# Mutating a nanobody against a bacterial PilZ domain

The site on this bacterial PilZ domain-containing protein poses a mixed chemical problem. Its strands and loops present nonpolar methionine, proline and phenylalanine side chains among arginines and acidic residues. A binder has to cover the nonpolar surface while leaving the charged groups either a partner or access to water.

Target sequence: MVETRNAPRVRTAMPAHIERAGKKITCMIRDISTSGAALQFFDGTDRIPASFDLIIPEHGLKLSCRVAWRAPFRMGVMFL

Starting binder, a 124-residue nanobody (VHH): QVQLQESGGGLVQPGGSLRLSCAASGFTFSSYVMSWVRQAPEKGLEWVSTISSSGSYTYYKDSVKGRFTVSRDNAKNTLYLQMNSLKPEDAAQYYCARISMDDDSGDLDIYDLRGQGTQVTVSS

A model of the two together, with the target as the first chain:
């Protein structure tokens, strides 16, 4: 079930990555809900595409994401 | 007393190897994602590697991938960085750093604890 109204966000410090052109781009998940997440990147966000798969190896998850907002080292994503 | 203490740095020739250690005390080490970061003279802090709290998943900056291996021993509260095939550009003060659990800092420092660091010098 996808919750679309102010779903509770869980604060976390969970490593994840995005795969692009055969390379992994490492980030940290700072909070997560059923509908989206806040991500923080070590090398900035300017080359991160508007849509991507977020891979969370520790939980065996692959989540389709669309960027909702972008700051220099952080972004918010919505799960599709 | 919450503390991180790095050791194992030194002088090495290009192509050489070093193993860094980081002893953690005063907090539940196994609950934290940990990173190695480095700083060369007159440069900002550069991310090198990150390891999950369990140690099962590791992440590397592209320029060190295949040469550096991060690991941890949660029973000994110790983080390690094995550095092989060292290059002059790897010379820096190396720090272990604890990833903050506090999201309230916004875009500010992702790390809430670092040690004093250990110097790695690469010269021919």
């Amino acid at each position: 079930m996808v919750e679309t109204r102010n779903a509770p966000r869980v604060r976390t410090a969970m490593p994840a990555h995005i795969e692009r052109a055969g390379k992994k781009i490492t980030c940290m998940i700072r909070d997560i809900s059923t509908s989206g997440a806040a991500l923080q990147f070590f090398d900035g966000t300017d080359r991160i595409p508007a849509s991507f798969d977020l891979i969370i190896p520790e939980h065996g998850l692959k989540l389709s994401c669309r960027v909702a907002w972008r700051a220099p080292f952080r972004m918010g994503v919505m799960f599709l | 007393q919450v503390q991180l203490q790095e050791s194992g740095g030194g002088l090495v020739q290009p192509g050489g190897s070093l193993r860094l250690s980081c002893a953690a005390s005063g907090f539940t080490f196994s609950s934290y994602v940990m990173s190695w970061v480095r700083q060369a003279p007159e440069k900002g802090l550069e991310w090198v590697s990150t390891i999950s709290s369990s140690g099962s998943y590791t992440y590397y900056k592209d320029s060190v991938k295949g040469r550096f291996t991060v690991s941890r021993d949660n029973a000994k509260n110790t983080l390690y960085l094995q550095m092989n095939s060292l290059k002059p550009e790897d010379a820096a003060q190396y720090y272990c750093a604890r990833i903050s659990m506090d999201d309230d800092s916004g875009d500010l420092d992702i790390y809430d604890l670092r040690g004093q660091g250990t110097q790695v010098t690469v010269s021919s």

Numbering runs sequentially along each chain and follows no antibody scheme. All structures and binding outcomes here are computed, with none measured by experiment. Each design is made from the baseline, the best design so far, and compared with it.

In the starting model, the binder's CDR1 and CDR2 loops meet target P15, T26 and M28, while framework W47 touches target F42 and framework K61 pairs with target D43. CDR3 also reaches F42, along with target R11, R30 and R74.

## M101R

With M101R, the predicted hold of the binder on the target tightens. This CDR3 position only grazes target A13 and R30, whether methionine or arginine. Nearby, binder I99 gains contact with target M28, binder S100 adds a hydrogen bond to R30, and binder D103 no longer sits close to the like-charged target D31. The benefit may therefore come from a better arranged loop. M101R enters the baseline.

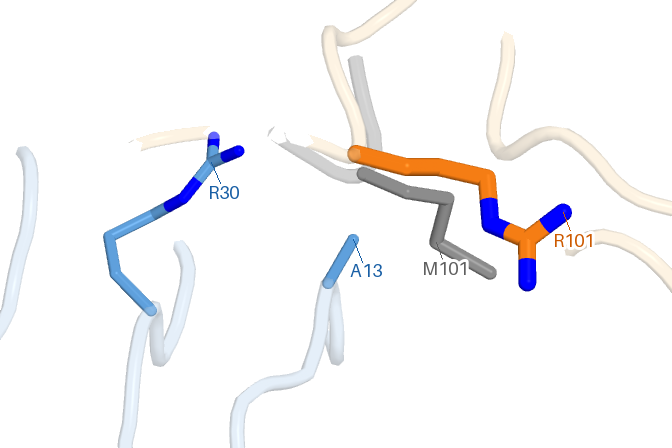
M101R, with the old side chain in gray, the new one in orange, and target A13 and R30 in blue. Only one of the repeated predictions is pictured each time, with dashes for its possible hydrogen bonds; a bond that most other predictions lack is treated as absent in the text.

## S35Q

S35Q weakens predicted binding. The longer CDR1 side chain rests against target F42, which serine hardly reaches, but binder I99 and Y111 both lose their contact with F42. A hydrogen bond from binder S100 to target R30 also goes, while one forms from binder Y59 to target H17. Glutamine seems to displace more useful packing than it supplies, and S35 stays.

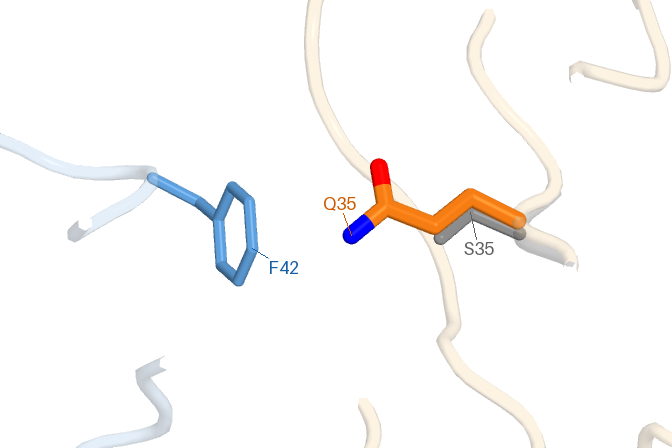
S35Q beside target F42.

## G106L

Here's what G106L does to this binder: it keeps predicted affinity about the same. The CDR3 glycine's backbone hydrogen bond to target R74 gives way to a glancing leucine contact, and binder S100 loses a hydrogen bond to target R30. These losses carry no evident net cost. The baseline keeps glycine.

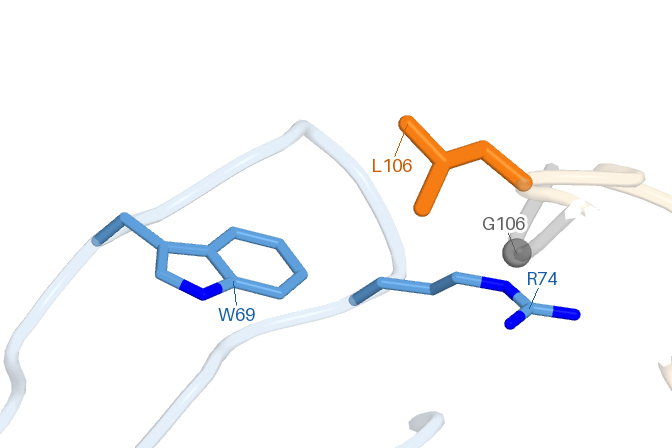
G106L with target W69 and R74.

## D104E

Once D104E is introduced, the binder is predicted to be neither appreciably tighter nor weaker. Glutamate preserves the charge at this CDR3 position but only brushes target R11, where aspartate forms a salt bridge. That bridge may contribute little, as is common when water competes for both charges. D104 stays.

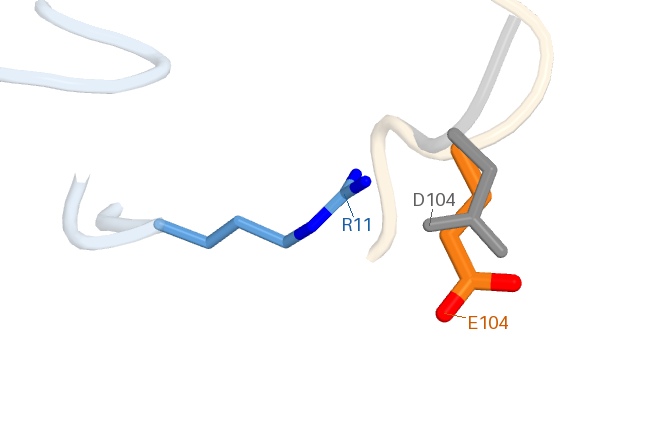
D104E beside target R11.

## Y59W

With Y59W, the binder's modelled grip on the target tightens. Tyrosine at this CDR2 position contacts target P15 and T26. Tryptophan keeps both, extends across target A13, C27, M28 and F42, and hydrogen bonds to the C27 backbone. Its broad indole ring and NH donor plausibly suit a nonpolar patch with an accessible backbone carbonyl.

The pose shifts as well. Binder Y57 leaves target P57, settles against A13 and P15, and gains a hydrogen bond to target E58, while binder V33 and I99 lose touch with target P15 and M28, respectively. The baseline becomes M101R+Y59W.

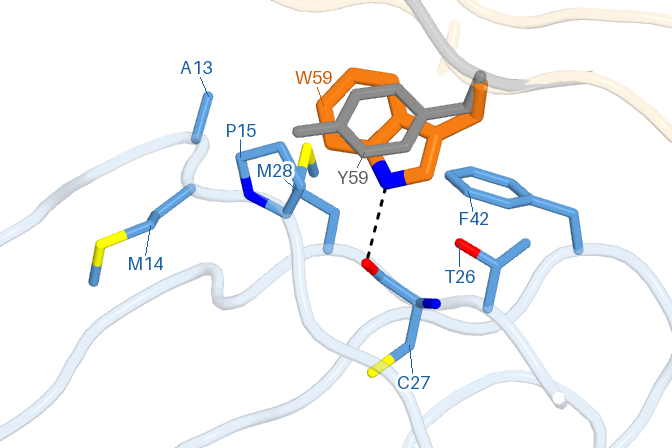
Y59W, with the old binder laid onto the new pose, among target A13, M14, P15, T26, C27, M28 and F42.

## I99D

I99D has essentially no effect on predicted binding. This CDR3 residue trades nonpolar contact with target F42 for salt bridges to target R30 and R74 and a hydrogen bond to target Q40. Binder I110 also gains contact with R74. The lost packing and the cost of stripping water from a carboxylate may cancel these gains. I99 stays.

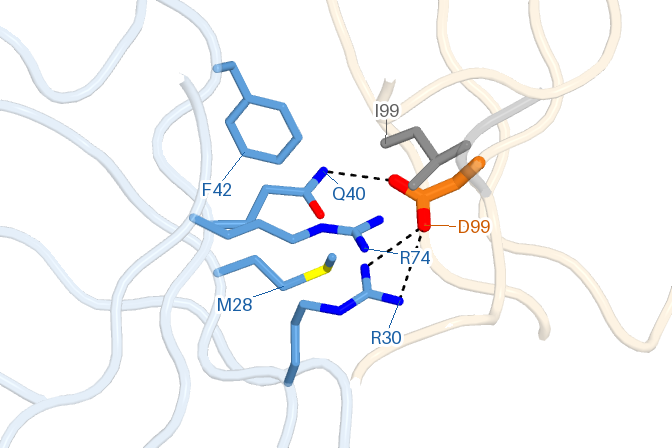
I99D among target M28, R30, Q40, F42 and R74.

## Y57I

Here's what Y57I does: it lowers predicted affinity sharply. The CDR2 tyrosine lies against target A13, P15 and E58 and hydrogen bonds to E58, whereas isoleucine retains only P15. A short, branched hydrocarbon apparently cannot replace the ring's reach and polar tip. The mutation is dropped.

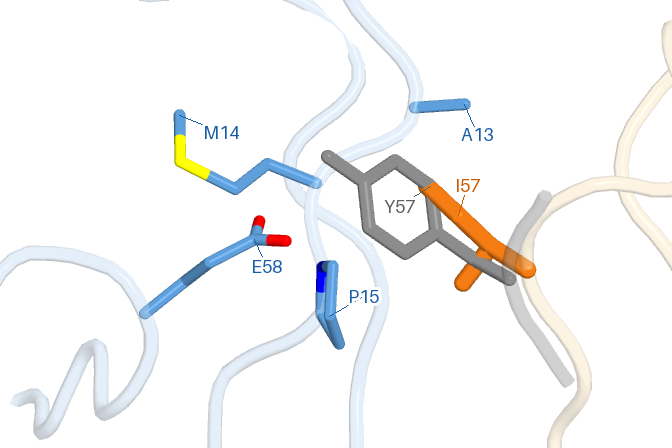
Y57I with target A13, M14, P15 and E58.

## W59T

Once W59T is introduced, the nanobody becomes a far weaker binder in the model. Threonine hydrogen bonds to target T26 but gives up the indole's broad packing and its bond to the target C27 backbone. The pose shifts, binder Y57 loses target A13, and binder S100 and D102 lose backbone hydrogen bonds to target R74. W59 appears to anchor the wider interface, and it stays.

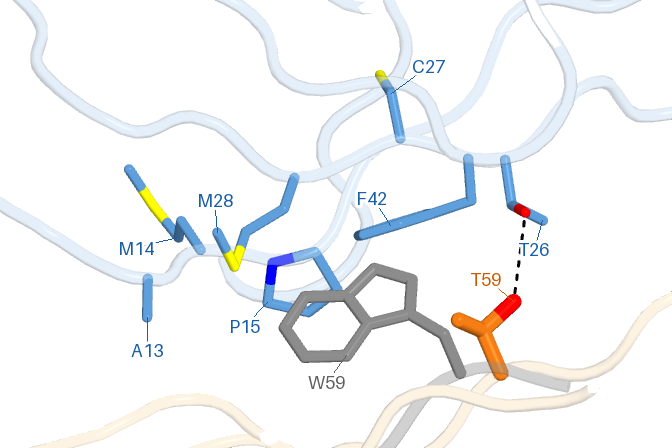
W59T among target A13, M14, P15, T26, C27, M28 and F42.

## D102I

With D102I, the computed hold on the target is about unchanged. This CDR3 residue hydrogen bonds to target R74 through its backbone, which isoleucine does just as aspartate does. That probably explains why removing the charge matters so little. The baseline keeps D102.

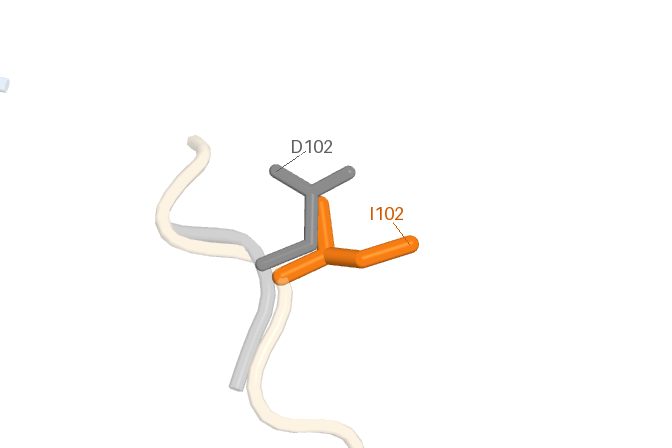
D102I, with no target residue close enough to be drawn.

## V33F

V33F is predicted to weaken binding. The larger CDR1 side chain keeps target M28 and adds target A13, and binder Y111 gains a hydrogen bond to the target F42 backbone. However, binder S100 loses its backbone bonds to target R30 and R74, and binder I110 leaves target Q40. The ring may win its extra contact by unseating part of CDR3, and V33 stays.

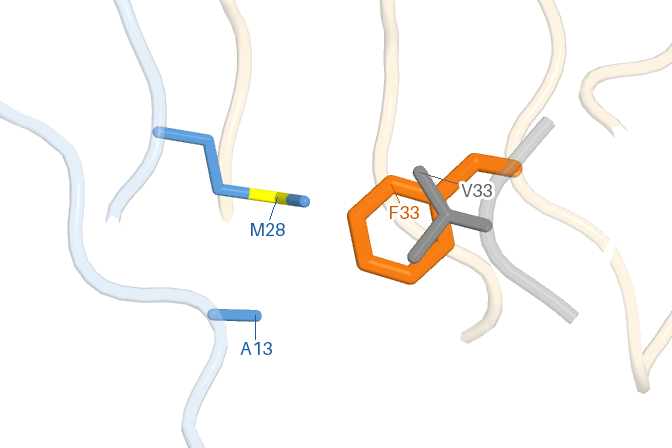
V33F beside target A13 and M28.

## G106L on M101R+Y59W

Here's what G106L does to the current baseline: it again leaves expected affinity roughly level. Glycine now has no steady target contact. Leucine reaches target W69 and A71, and binder S105 gains a backbone hydrogen bond to target R74. The contacts do not explain why these additions bring no gain. The mutation is not carried forward.

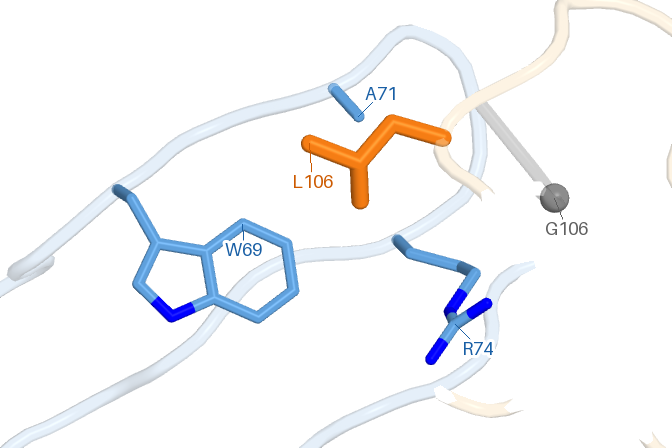
G106L with target W69, A71 and R74.

## D102Q

Once D102Q is introduced, modelled binding is neither much tighter nor much weaker. Glutamine keeps the backbone hydrogen bond to target R74 and adds one to target R30. Acidic, nonpolar and neutral polar residues all fare alike here, consistent with a position that works through its main chain. D102 stays.

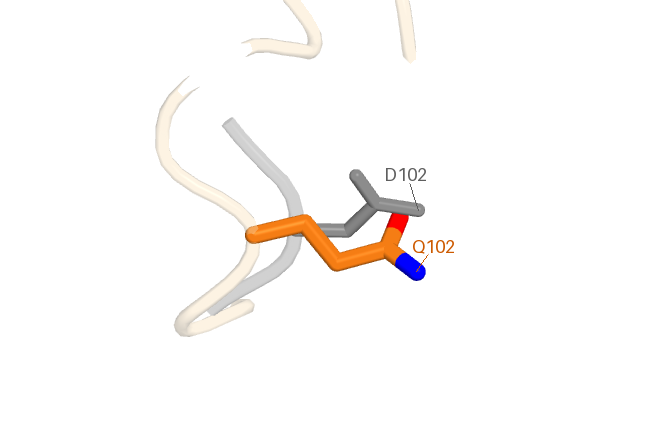
D102Q, with no target residue near enough to appear.

## Y57E

With Y57E, the binder's predicted hold loosens. Glutamate keeps contact with target P15, loses target A13, and replaces the hydrogen bond to target E58 with a close approach of like charges. Since uncharged isoleucine fares worse still, losing the tyrosine probably matters more than the repulsion. The baseline keeps Y57.

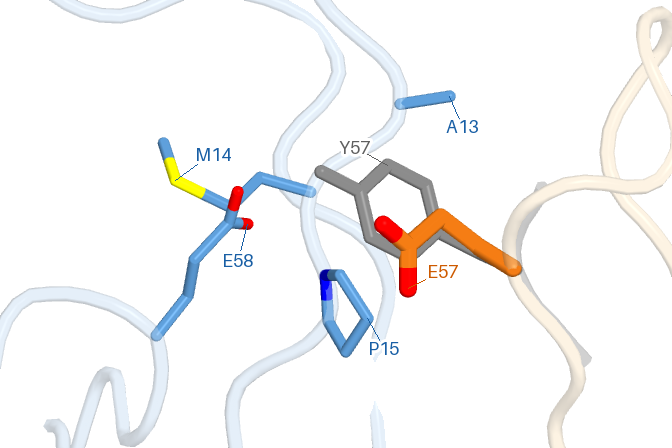
Y57E with target A13, M14, P15 and E58.

## I99Y

I99Y greatly weakens computed binding. Tyrosine retains target F42 and adds target Q40, but binder V33 loses target M28 and binder S100 loses its backbone bonds to target R30 and R74. Given that aspartate is tolerated here, bulk is a likelier problem than polarity. The mutation is dropped.

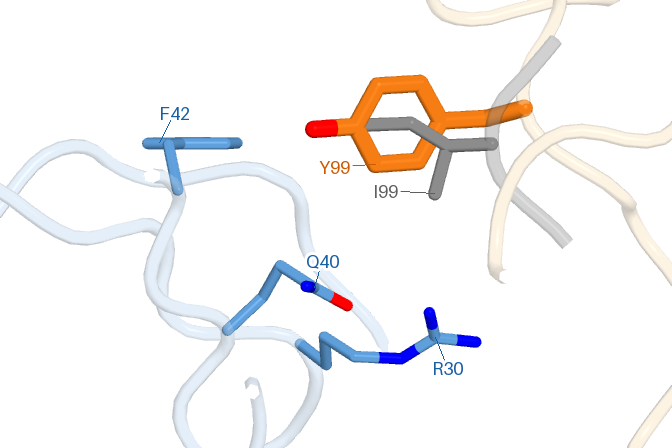
I99Y beside target R30, Q40 and F42.

## T50R

Here's what T50R does to this binder: it lowers predicted affinity by a wide margin. The small CDR2 threonine sits against target F42. With arginine, the model cannot place the binder reliably, so the new contacts are unknown. A long, charged side chain may simply not fit there. T50 stays.

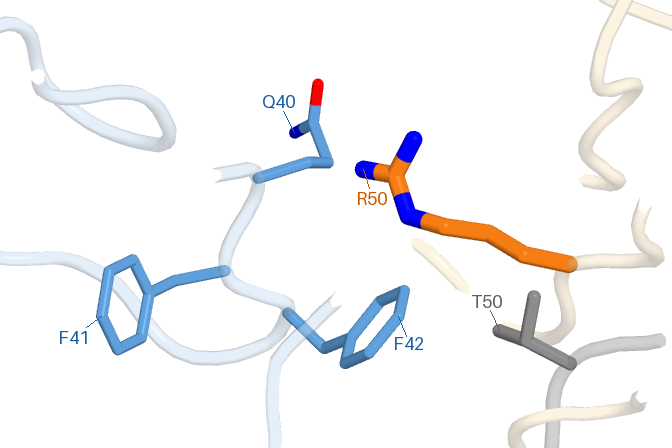
T50R with target Q40, F41 and F42.

## T50Y

Once T50Y is introduced, the binder is expected to be far weaker. Again no trustworthy binding geometry emerges to compare with threonine's contact on target F42. A neutral aromatic does as poorly as a cation, which suggests limited room at this position. The baseline is unchanged.

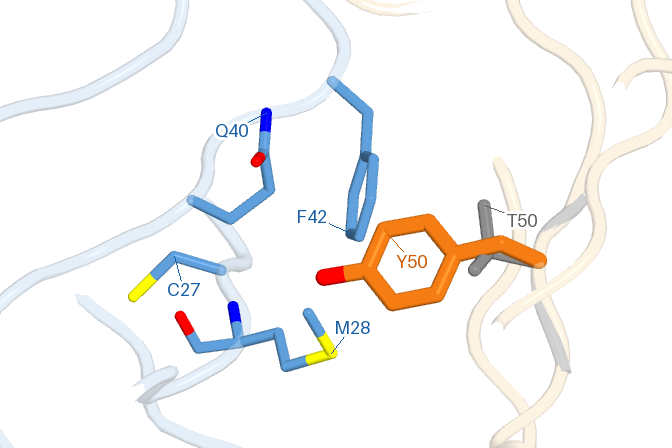
T50Y laid onto the earlier design's pose, with target C27, M28, Q40 and F42.

## I99V

With I99V, the modelled hold on the target stays much the same. Valine only skims target R30 and F42, where isoleucine sits firmly against F42. Binder S100 loses its backbone bond to target R74, and binder I110 loses target Q40. Position 99 seems to tolerate shrinking much better than growing. The baseline keeps isoleucine.

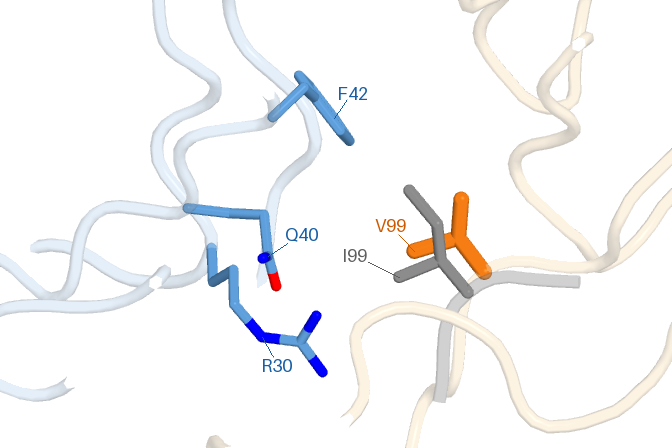
I99V beside target R30, Q40 and F42.

## Y57V

Y57V severely weakens predicted binding. Like isoleucine, valine touches only target P15, forfeiting the tyrosine's contacts with target A13 and E58, including the hydrogen bond. This supports the inference that hydrophobicity alone is not enough at position 57. Y57 stays.

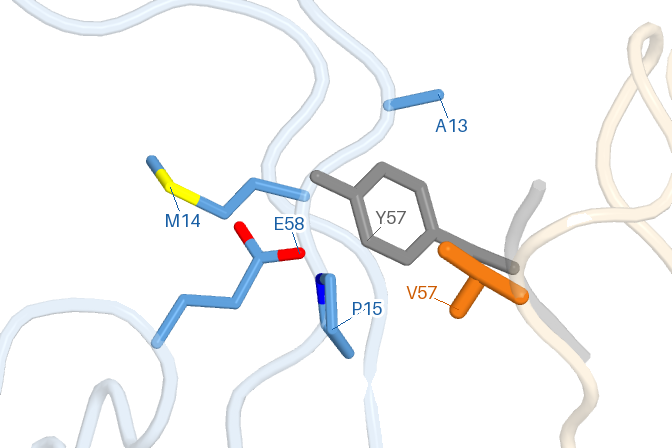
Y57V with target A13, M14, P15 and E58.

## S100N

Here's what S100N does to this binder: it raises predicted affinity. Serine and asparagine make the same backbone hydrogen bonds from CDR3 to target R30 and R74, and binder I110 loses contact with target Q40. The contacts do not explain the gain, although asparagine might favor the bound shape of the loop. S100N enters the baseline.

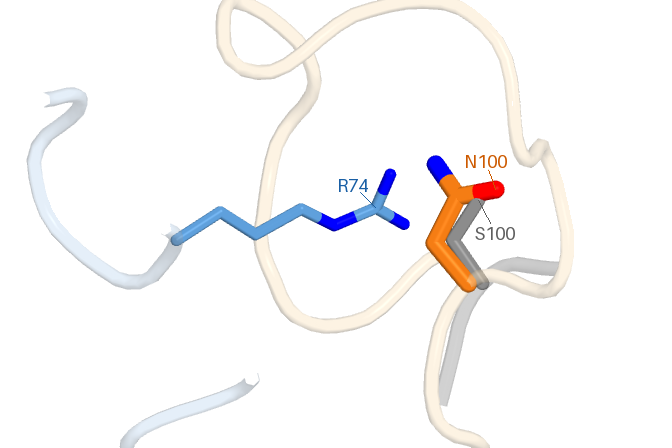
S100N beside target R74.

## Y59W+S100N+M101R

The best design overall carries Y59W+S100N+M101R. It is predicted to bind far better than the starting nanobody, and its interface is modelled with confidence.

Final sequence: QVQLQESGGGLVQPGGSLRLSCAASGFTFSSYVMSWVRQAPEKGLEWVSTISSSGSYTWYKDSVKGRFTVSRDNAKNTLYLQMNSLKPEDAAQYYCARINRDDDSGDLDIYDLRGQGTQVTVSS

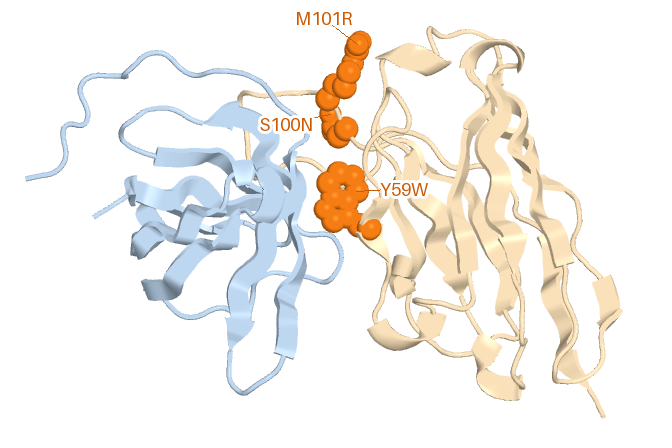
The whole final complex, with the target in pale blue, the binder in pale orange, and the Y59W+S100N+M101R side chains as orange spheres.

## What this target wants from a binder

The predictions favor an aromatic CDR2 whose rings also offer hydrogen bonds. Tryptophan at binder position 59 spans the target surface around P15, M28 and F42 and bonds to the C27 backbone. Tyrosine at 57 covers target A13 through P15 and bonds to target E58. Every nonaromatic replacement tried at either position lowers predicted affinity.

Around target M28 and F42, the predictions favor compact binder residues: V33, S35, T50 and I99, with valine or aspartate also tolerated at 99. Framework W47 and K61 keep their contacts with target F42 and D43, but neither is tested by mutation.

Toward target R30 and R74, the favored CDR3 presents backbone hydrogen bonds, with asparagine at 100 and arginine at 101 probably helping indirectly. Binder D103, also untested, pairs with target R11 and R30, while the substitutions tried at binder 102, 104 and 106 make little difference.

The changes to avoid, by these predictions, are removing the rings at binder 57 and 59 and adding bulk at 33, 35, 50 or 99, where a larger side chain tends to cost contacts elsewhere or leave the pose uncertain.